# Designing an antibody against a stress-response A/B barrel protein

The target is a stress-response A/B barrel domain-containing protein from Rhodotorula.

Target sequence: MPGKIVHTVFWKWNGSQPADFIAQLRTAAQGMVGQIPGLKRVEMGAPLESTKARSQGWQTMLYAEIESEEALKVYADHQAHVDFKKLTAPYSTEIMAFDIEV

Starting antibody Fv, each chain numbered sequentially: VH: EVQLVESGGVVVQPGGSLRLSCAASGFTFSKHNMSWVRQAPGKGLEWVSLITGFGLFTYYADSVKGRFTISRDNSKNSLYLQMSSLRAEDTALYYCASLSYLYVGGQPSVMAVWGKGTTVTVSS VL: DIQMTQSPSSLSASVGDRVTITCQASQVIMKSLNWYQQKPGKAPKLLIYDASSLQTGVPSRFSGSGSGTDFTFTISSLQPEDIATYYCQQRGDFPSTFGPGTKVDIK

Predicted structure:
Amino acid sequence: MPGKIVHTVFWKWNGSQPADFIAQLRTAAQGMVGQIPGLKRVEMGAPLESTKARSQGWQTMLYAEIESEEALKVYADHQAHVDFKKLTAPYSTEIMAFDIEV
Amino acid sequence: EVQLVESGGVVVQPGGSLRLSCAASGFTFSKHNMSWVRQAPGKGLEWVSLITGFGLFTYYADSVKGRFTISRDNSKNSLYLQMSSLRAEDTALYYCASLSYLYVGGQPSVMAVWGKGTTVTVSS
Amino acid sequence: DIQMTQSPSSLSASVGDRVTITCQASQVIMKSLNWYQQKPGKAPKLLIYDASSLQTGVPSRFSGSGSGTDFTFTISSLQPEDIATYYCQQRGDFPSTFGPGTKVDIK
Repeated sequence: MPGKIVHTVFWKWNGSQPADFIAQLRTAAQGMVGQIPGLKRVEMGAPLESTKARSQGWQTMLYAEIESEEALKVYADHQAHVDFKKLTAPYSTEIMAFDIEV
Repeated sequence: EVQLVESGGVVVQPGGSLRLSCAASGFTFSKHNMSWVRQAPGKGLEWVSLITGFGLFTYYADSVKGRFTISRDNSKNSLYLQMSSLRAEDTALYYCASLSYLYVGGQPSVMAVWGKGTTVTVSS
Repeated sequence: DIQMTQSPSSLSASVGDRVTITCQASQVIMKSLNWYQQKPGKAPKLLIYDASSLQTGVPSRFSGSGSGTDFTFTISSLQPEDIATYYCQQRGDFPSTFGPGTKVDIK
């Protein structure tokens, strides 16, 4: 039986992003829940201050719960996700994705 | 309480233009995707358009693409539908709606809100 | 675009009967399907989201099941206040689409 996917993405930004950038991203990411099949939850945020020294300079994390590997493929190509990437691409200097099955 | 109130529906001639408004209250408007859904007299529901919370992306049904423009003003808690090149088949009751997935106390929840609609009649 | 069909287009049943409505998508939508009730002169009301999840405040006689392309909506014991038209809606792809509706009447 295929397991659920925890999908995580990390960014470093170039510094030219707008002042309300994280609020824009959080709203867009939350709006994908209910639009993209199998996307159950999305959270975004900055490193927790008390452990930030361990974050190796990563500035923002997306956490997503996706119901299956099939749903992850649908998520990758869905128009709402394609549009979400348009928000991050102009400001991203590094990106890392890390997915686990749970 | 959470409420959506549409306005602006009138009788208009084919080829004409019209702007519909929807006033939202009782929730943080800017955090929610908003939609227009219409229903022609005696017919079923038809999804028309959706706009994301900050207004950065819009999506349209093929039947209205290029003629209708969805927009929002988050400072006024208002959603709009600018309609142009109107046709007889655009005659309908137009609903403002939102469906949002939330976590309340660590549990999934769905906010589903519809207005009462505003009637657009396209007639010679 | 994803086309939605519903069956039957209308039905008539007695109070207490089990009522079943089906909805079919032209493409796989996983569980991204909602069911709505609409009474004459009123806005639609969400009953079931994500194929099988009951909305808060909706009576437990309403249920939904299915995944992929084939979906079922059930009223376990029809009540007089359930006279309405019922619509499915896929939200898995843009543009979103509704089924044509099923009118439910009491004999």

Every complex described here is a computed model, and every binding outcome is a prediction drawn from it.

## Heavy-chain loops and light-chain CDR-L1

What does heavy-chain G53N do in CDR-H2, where Gly53 only grazes the target's Thr27? It is predicted to impair binding severely, and the complex cannot be modelled reliably. There may be no room for a side chain beside this target helix, or the loop may need glycine's flexibility.

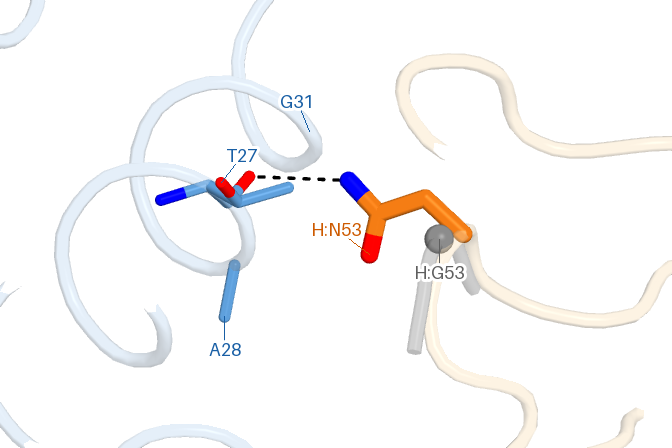
Heavy-chain G53N near target Thr27, Ala28 and Gly31, with the old side chain gray, the new one orange and target residues blue. Dashes in these pictures mark polar contacts in a single prediction; the text goes by what most predictions agree on, which may be fewer bonds.

How does heavy-chain F57M fare together with light-chain M30F? Phe57 lies against the target's Asp83, Lys86 and Leu87, while Met30 meets its Pro37, Glu67, Ala71 and Val74. The result is a large predicted loss, with no dependable placement. Trading a flat ring for a flexible chain, or the reverse, could spoil either fit.

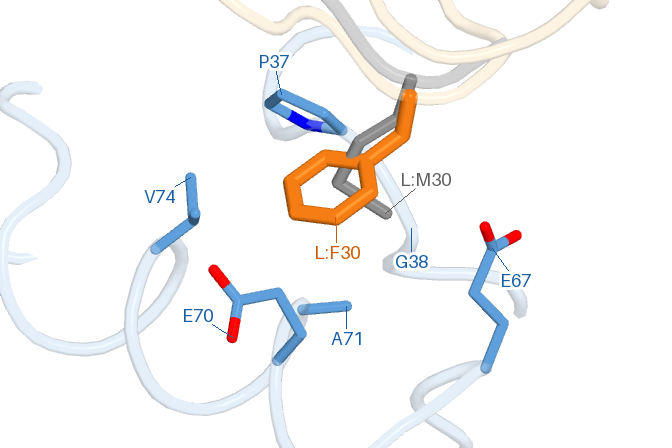
Light-chain M30F with target Pro37, Glu67, Ala71 and Val74.

What follows from heavy-chain Y101S and Y103G in CDR-H3? Tyr101 hydrogen-bonds through its backbone to the target's Gln30 and covers its Val33 and Gly34; Tyr103 rests against target Arg41. This design ranks far worse, and its binding mode is uncertain. Removing both rings probably costs contact surface, though their effects cannot be separated.

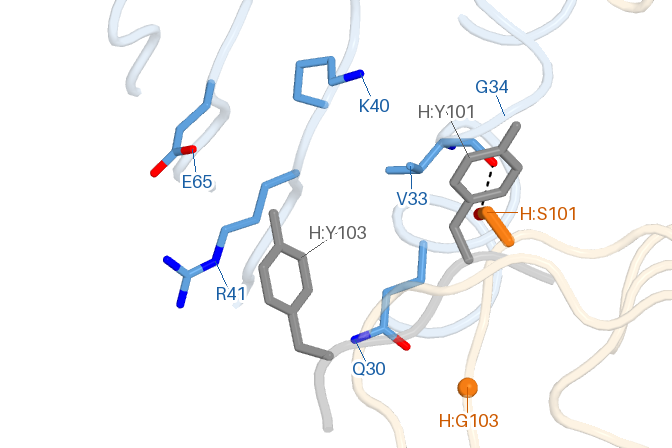
Heavy-chain Y101S and Y103G with target Gln30, Val33, Gly34 and Arg41.

What if heavy-chain Y101N is paired with heavy-chain S30Q? Tyr101 has the contacts just described, and Ser30 in CDR-H1 brushes target Thr27. The pair is predicted to improve binding, and this design becomes the current lead. Asn101 keeps the tyrosine's contacts, heavy-chain Gln30 still only brushes Thr27, and light-chain Arg91 gains a backbone hydrogen bond to target Gln35. The ring at 101 appears dispensable, but neither substitution can be credited alone.

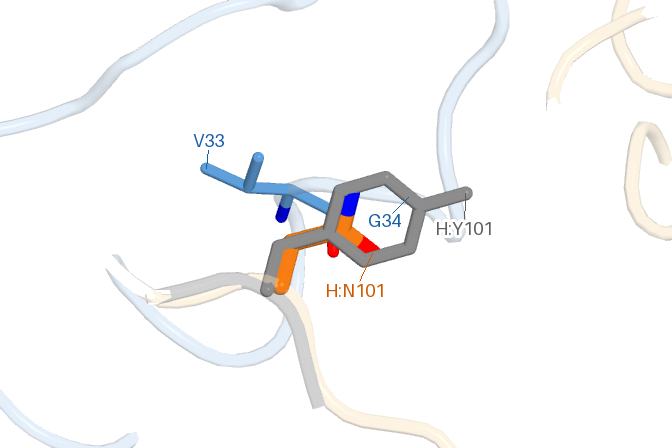
Heavy-chain Y101N beside target Val33 and Gly34.

## CDR-L2 and CDR-H2

How does light-chain D50T affect the current lead, in which Asp50 forms a salt bridge with the target's Lys40? It is expected to reduce affinity sharply, and no trustworthy complex emerges. Neutral threonine cannot pair charges with lysine, which suggests that the salt bridge is an anchor.

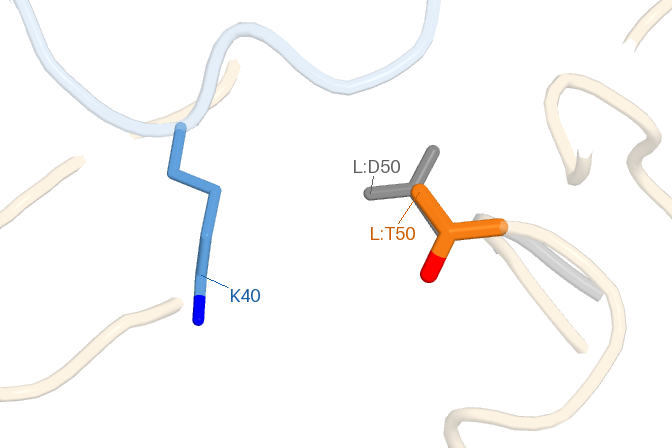
Light-chain D50T and target Lys40.

What happens with heavy-chain G53Y, at the glycine that skims target Thr27? The design is predicted to bind far more weakly, with no settled orientation. Both asparagine and tyrosine fare poorly here, consistent with a need for glycine's size or backbone freedom.

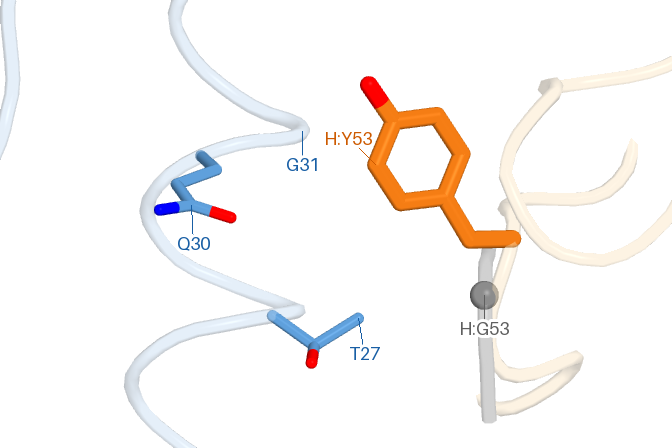
Heavy-chain G53Y near target Thr27, Gln30 and Gly31.

## The CDR3 loops and their neighbours

Neither heavy-chain Leu99 nor light-chain Ser96 touches the target consistently, so what comes of L99Y with S96N? There is a predicted gain, and both join the current lead. Asn96 in CDR-L3 hydrogen-bonds to target Gln35, while light-chain Arg91 loses its bond to that residue. Heavy-chain Leu56 now reaches target Gln24, and light-chain Met30 reaches target Glu70. Asparagine's longer reach and amide group plausibly suit glutamine, although Tyr99, still without steady contact, might help by shaping CDR-H3.

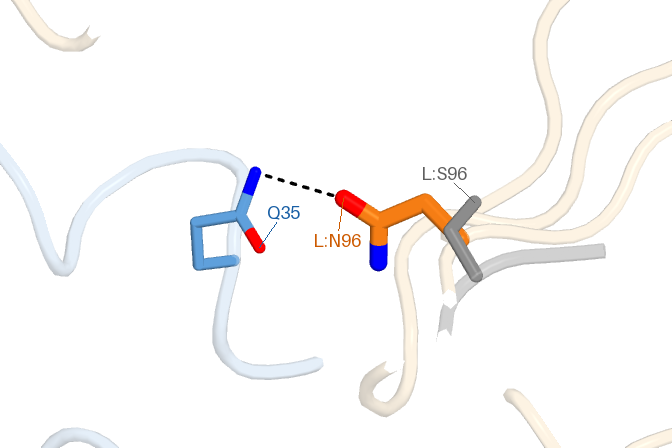
Light-chain S96N and target Gln35.

What is the effect of heavy-chain Y59W, where Tyr59 in CDR-H2 hydrogen-bonds to the target's Asp83? It ranks far worse than the current lead and cannot be placed with confidence. Tryptophan can donate a hydrogen bond, but probably not from the spot that tyrosine's hydroxyl occupies.

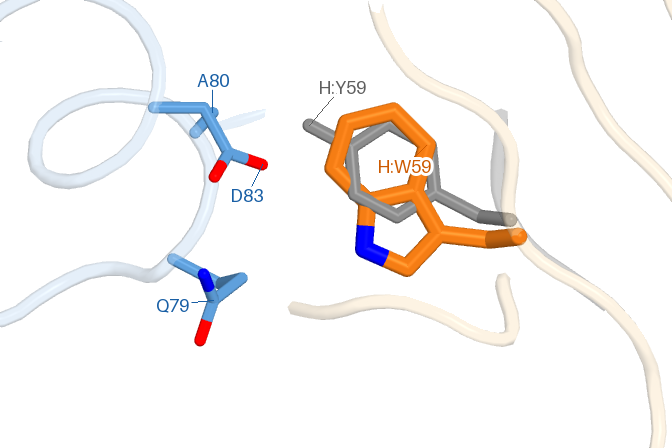
Heavy-chain Y59W, laid onto the earlier design's pose, with target Gln79, Ala80 and Asp83.

How does heavy-chain N101D compare, given that Asn101 bonds through its backbone to target Gln30 and touches target Val33? The predicted loss is large. Asp101 keeps both contacts and even adds a hydrogen bond to the backbone of target Gly34. However, heavy-chain Leu56 loses target Gln24, and light-chain Met30 loses target Glu70 and Val74. Since tyrosine and asparagine are both tolerated, the likely cost is partly burying a negative charge.

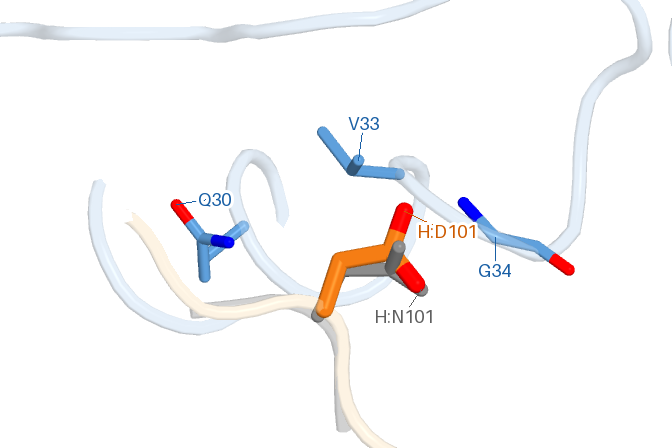
Heavy-chain N101D with target Gln30, Val33 and Gly34.

What do heavy-chain L102D and light-chain S32Y do together? Leu102 makes glancing contact with target Gln30, and Ser32 in CDR-L1 sits against target Pro37. They are predicted to impair binding greatly, leaving the arrangement unresolved. The new charge in CDR-H3 could be responsible, as could a bulky ring crowding the proline.

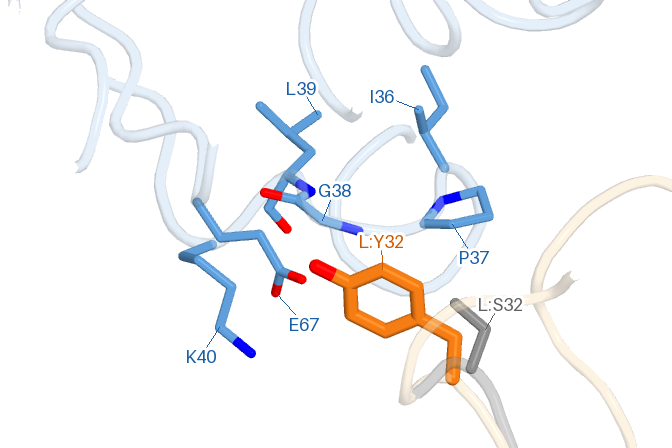
Light-chain S32Y, laid onto the earlier design's pose, beside the target stretch from Ile36 to Lys40.

## CDR-H2 and CDR-L1 against the target's helices

How does heavy-chain Y59L fare in place of the tyrosine that bonds to target Asp83? Affinity is expected to fall steeply, and the model gives no reliable complex. Leucine has no hydrogen-bond donor in its side chain. Together with the tryptophan result, this points to the value of a precisely placed hydroxyl.

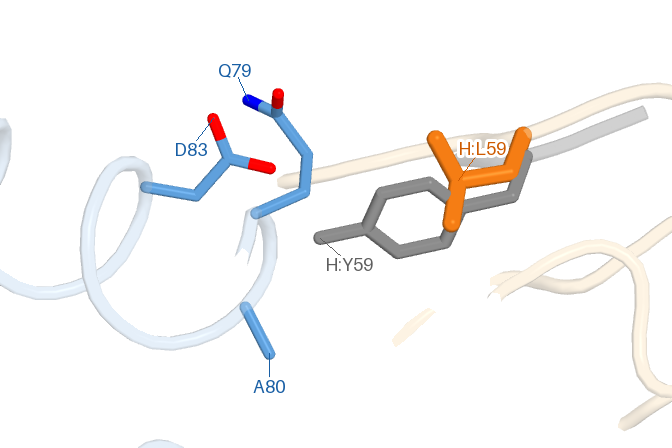
Heavy-chain Y59L, laid onto the earlier design's pose, with target Gln79, Ala80 and Asp83.

What about heavy-chain F54T, where Phe54 spans the target's Ala23, Gln24 and Thr27? Predicted binding is about unchanged, and the current lead keeps Phe54. Thr54 touches only Thr27. Heavy-chain Leu56 loses target Gln24 and Leu87, while heavy-chain Phe57 picks up target Lys86. The ring's wider coverage seems to contribute little overall.

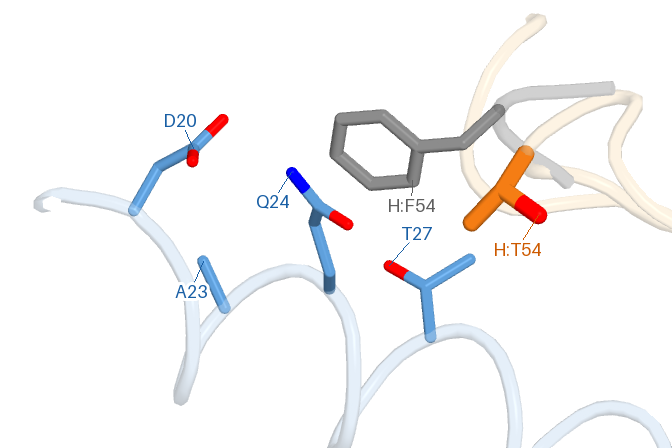
Heavy-chain F54T with target Asp20, Ala23, Gln24 and Thr27.

What results from light-chain M30D and S32Q? Met30 nestles among the target's Pro37, Glu70, Ala71 and Val74, and Ser32 also meets Pro37. The design ranks far worse, with no convincing binding mode. Aspartate would bring a negative charge to a largely nonpolar patch edged by glutamates, and glutamine may crowd the proline. Either could explain the result.

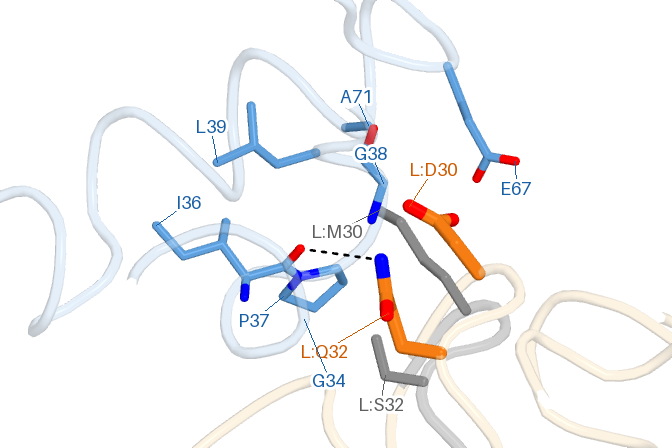
Light-chain M30D and S32Q with target Pro37, Gly38, Glu67 and Ala71.

How do heavy-chain F54Y and light-chain M30L fare? Phe54 covers target Ala23, Gln24 and Thr27, and Met30 contacts target Pro37, Glu70, Ala71 and Val74. The design is predicted to bind much more weakly. Tyr54 gives up Ala23, and Leu30 gives up Val74. Threonine at 54 sheds Ala23 without penalty, so suspicion falls on the shorter, branched leucine, though the tyrosine's hydroxyl cannot be ruled out.

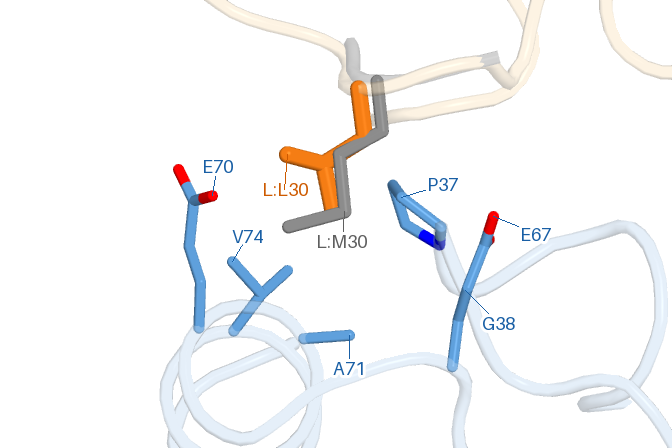
Light-chain M30L with target Pro37, Glu70, Ala71 and Val74.

What does heavy-chain L56F do, where Leu56 lies against the target's Gln24 and Leu87? It is predicted to bind more tightly and becomes the current lead. Phe56 keeps the same partners, and neighbouring Phe57 adds target Lys86. That addition also accompanies the neutral F54T, so the contacts alone do not explain the gain. The broader ring may fill the space between the target's helices more fully.

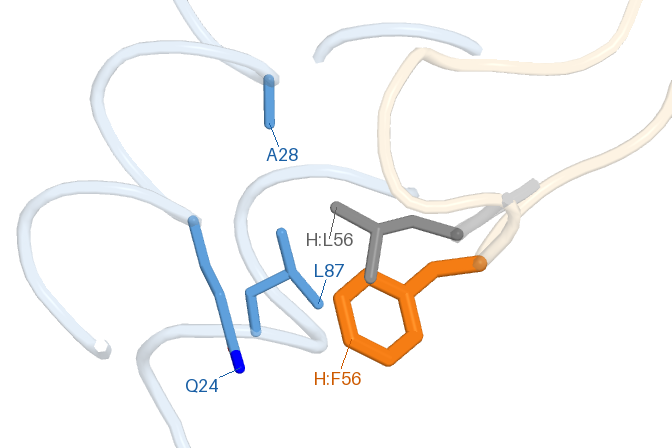
Heavy-chain L56F with target Gln24, Ala28 and Leu87.

## What the target asks of a binder

The best design carries heavy-chain S30Q, L56F, L99Y and Y101N with light-chain S96N. It ranks far better than the starting antibody, and its interface is modelled with confidence.

Its sequence is: VH: EVQLVESGGVVVQPGGSLRLSCAASGFTFQKHNMSWVRQAPGKGLEWVSLITGFGFFTYYADSVKGRFTISRDNSKNSLYLQMSSLRAEDTALYYCASYSNLYVGGQPSVMAVWGKGTTVTVSS VL: DIQMTQSPSSLSASVGDRVTITCQASQVIMKSLNWYQQKPGKAPKLLIYDASSLQTGVPSRFSGSGSGTDFTFTISSLQPEDIATYYCQQRGDFPNTFGPGTKVDIK

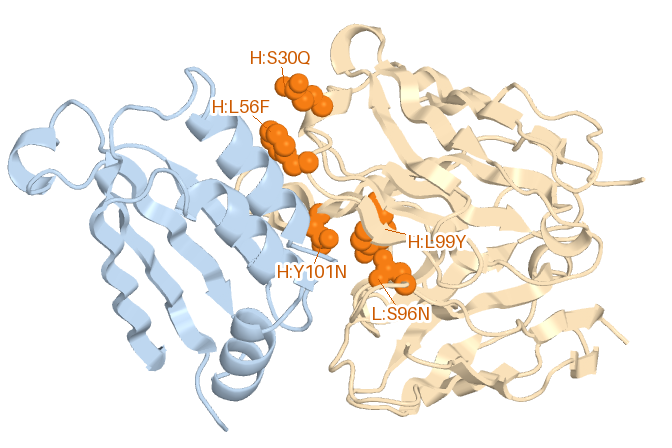
The whole final complex, with the target pale blue, the binder pale orange and side chains that differ from the start as orange spheres.

In the heavy chain, the predictions favor glycine at 53, phenylalanine at 56 against target Gln24 and Leu87, and tyrosine at 59 to bond with target Asp83. Position 101 suits a neutral residue such as asparagine, lying along target Gln30, Val33 and Gly34. Position 54 accepts either phenylalanine or threonine. Phe57, beside target Lys86 and Leu87, and Tyr103, against target Arg41, seem worth keeping, although neither is tested alone. Asn33 bonds to the backbone of target Gly31 and is untested.

In the light chain, the predictions favor Asp50 opposite target Lys40. They also lean toward flexible, nonpolar Met30 against target Pro37, Ala71 and Val74, small Ser32 beside that proline, and Asn96 bonding to target Gln35, though this evidence comes from paired substitutions. Arg91, Gly92 and Phe94, all untested, complete the modelled interface around target Gly34, Gln35, His78 and Ala80.

The predictions argue against adding bulk at heavy-chain 53, losing the hydroxyl at heavy-chain 59, placing a negative charge at heavy-chain 101, or removing the one at light-chain 50.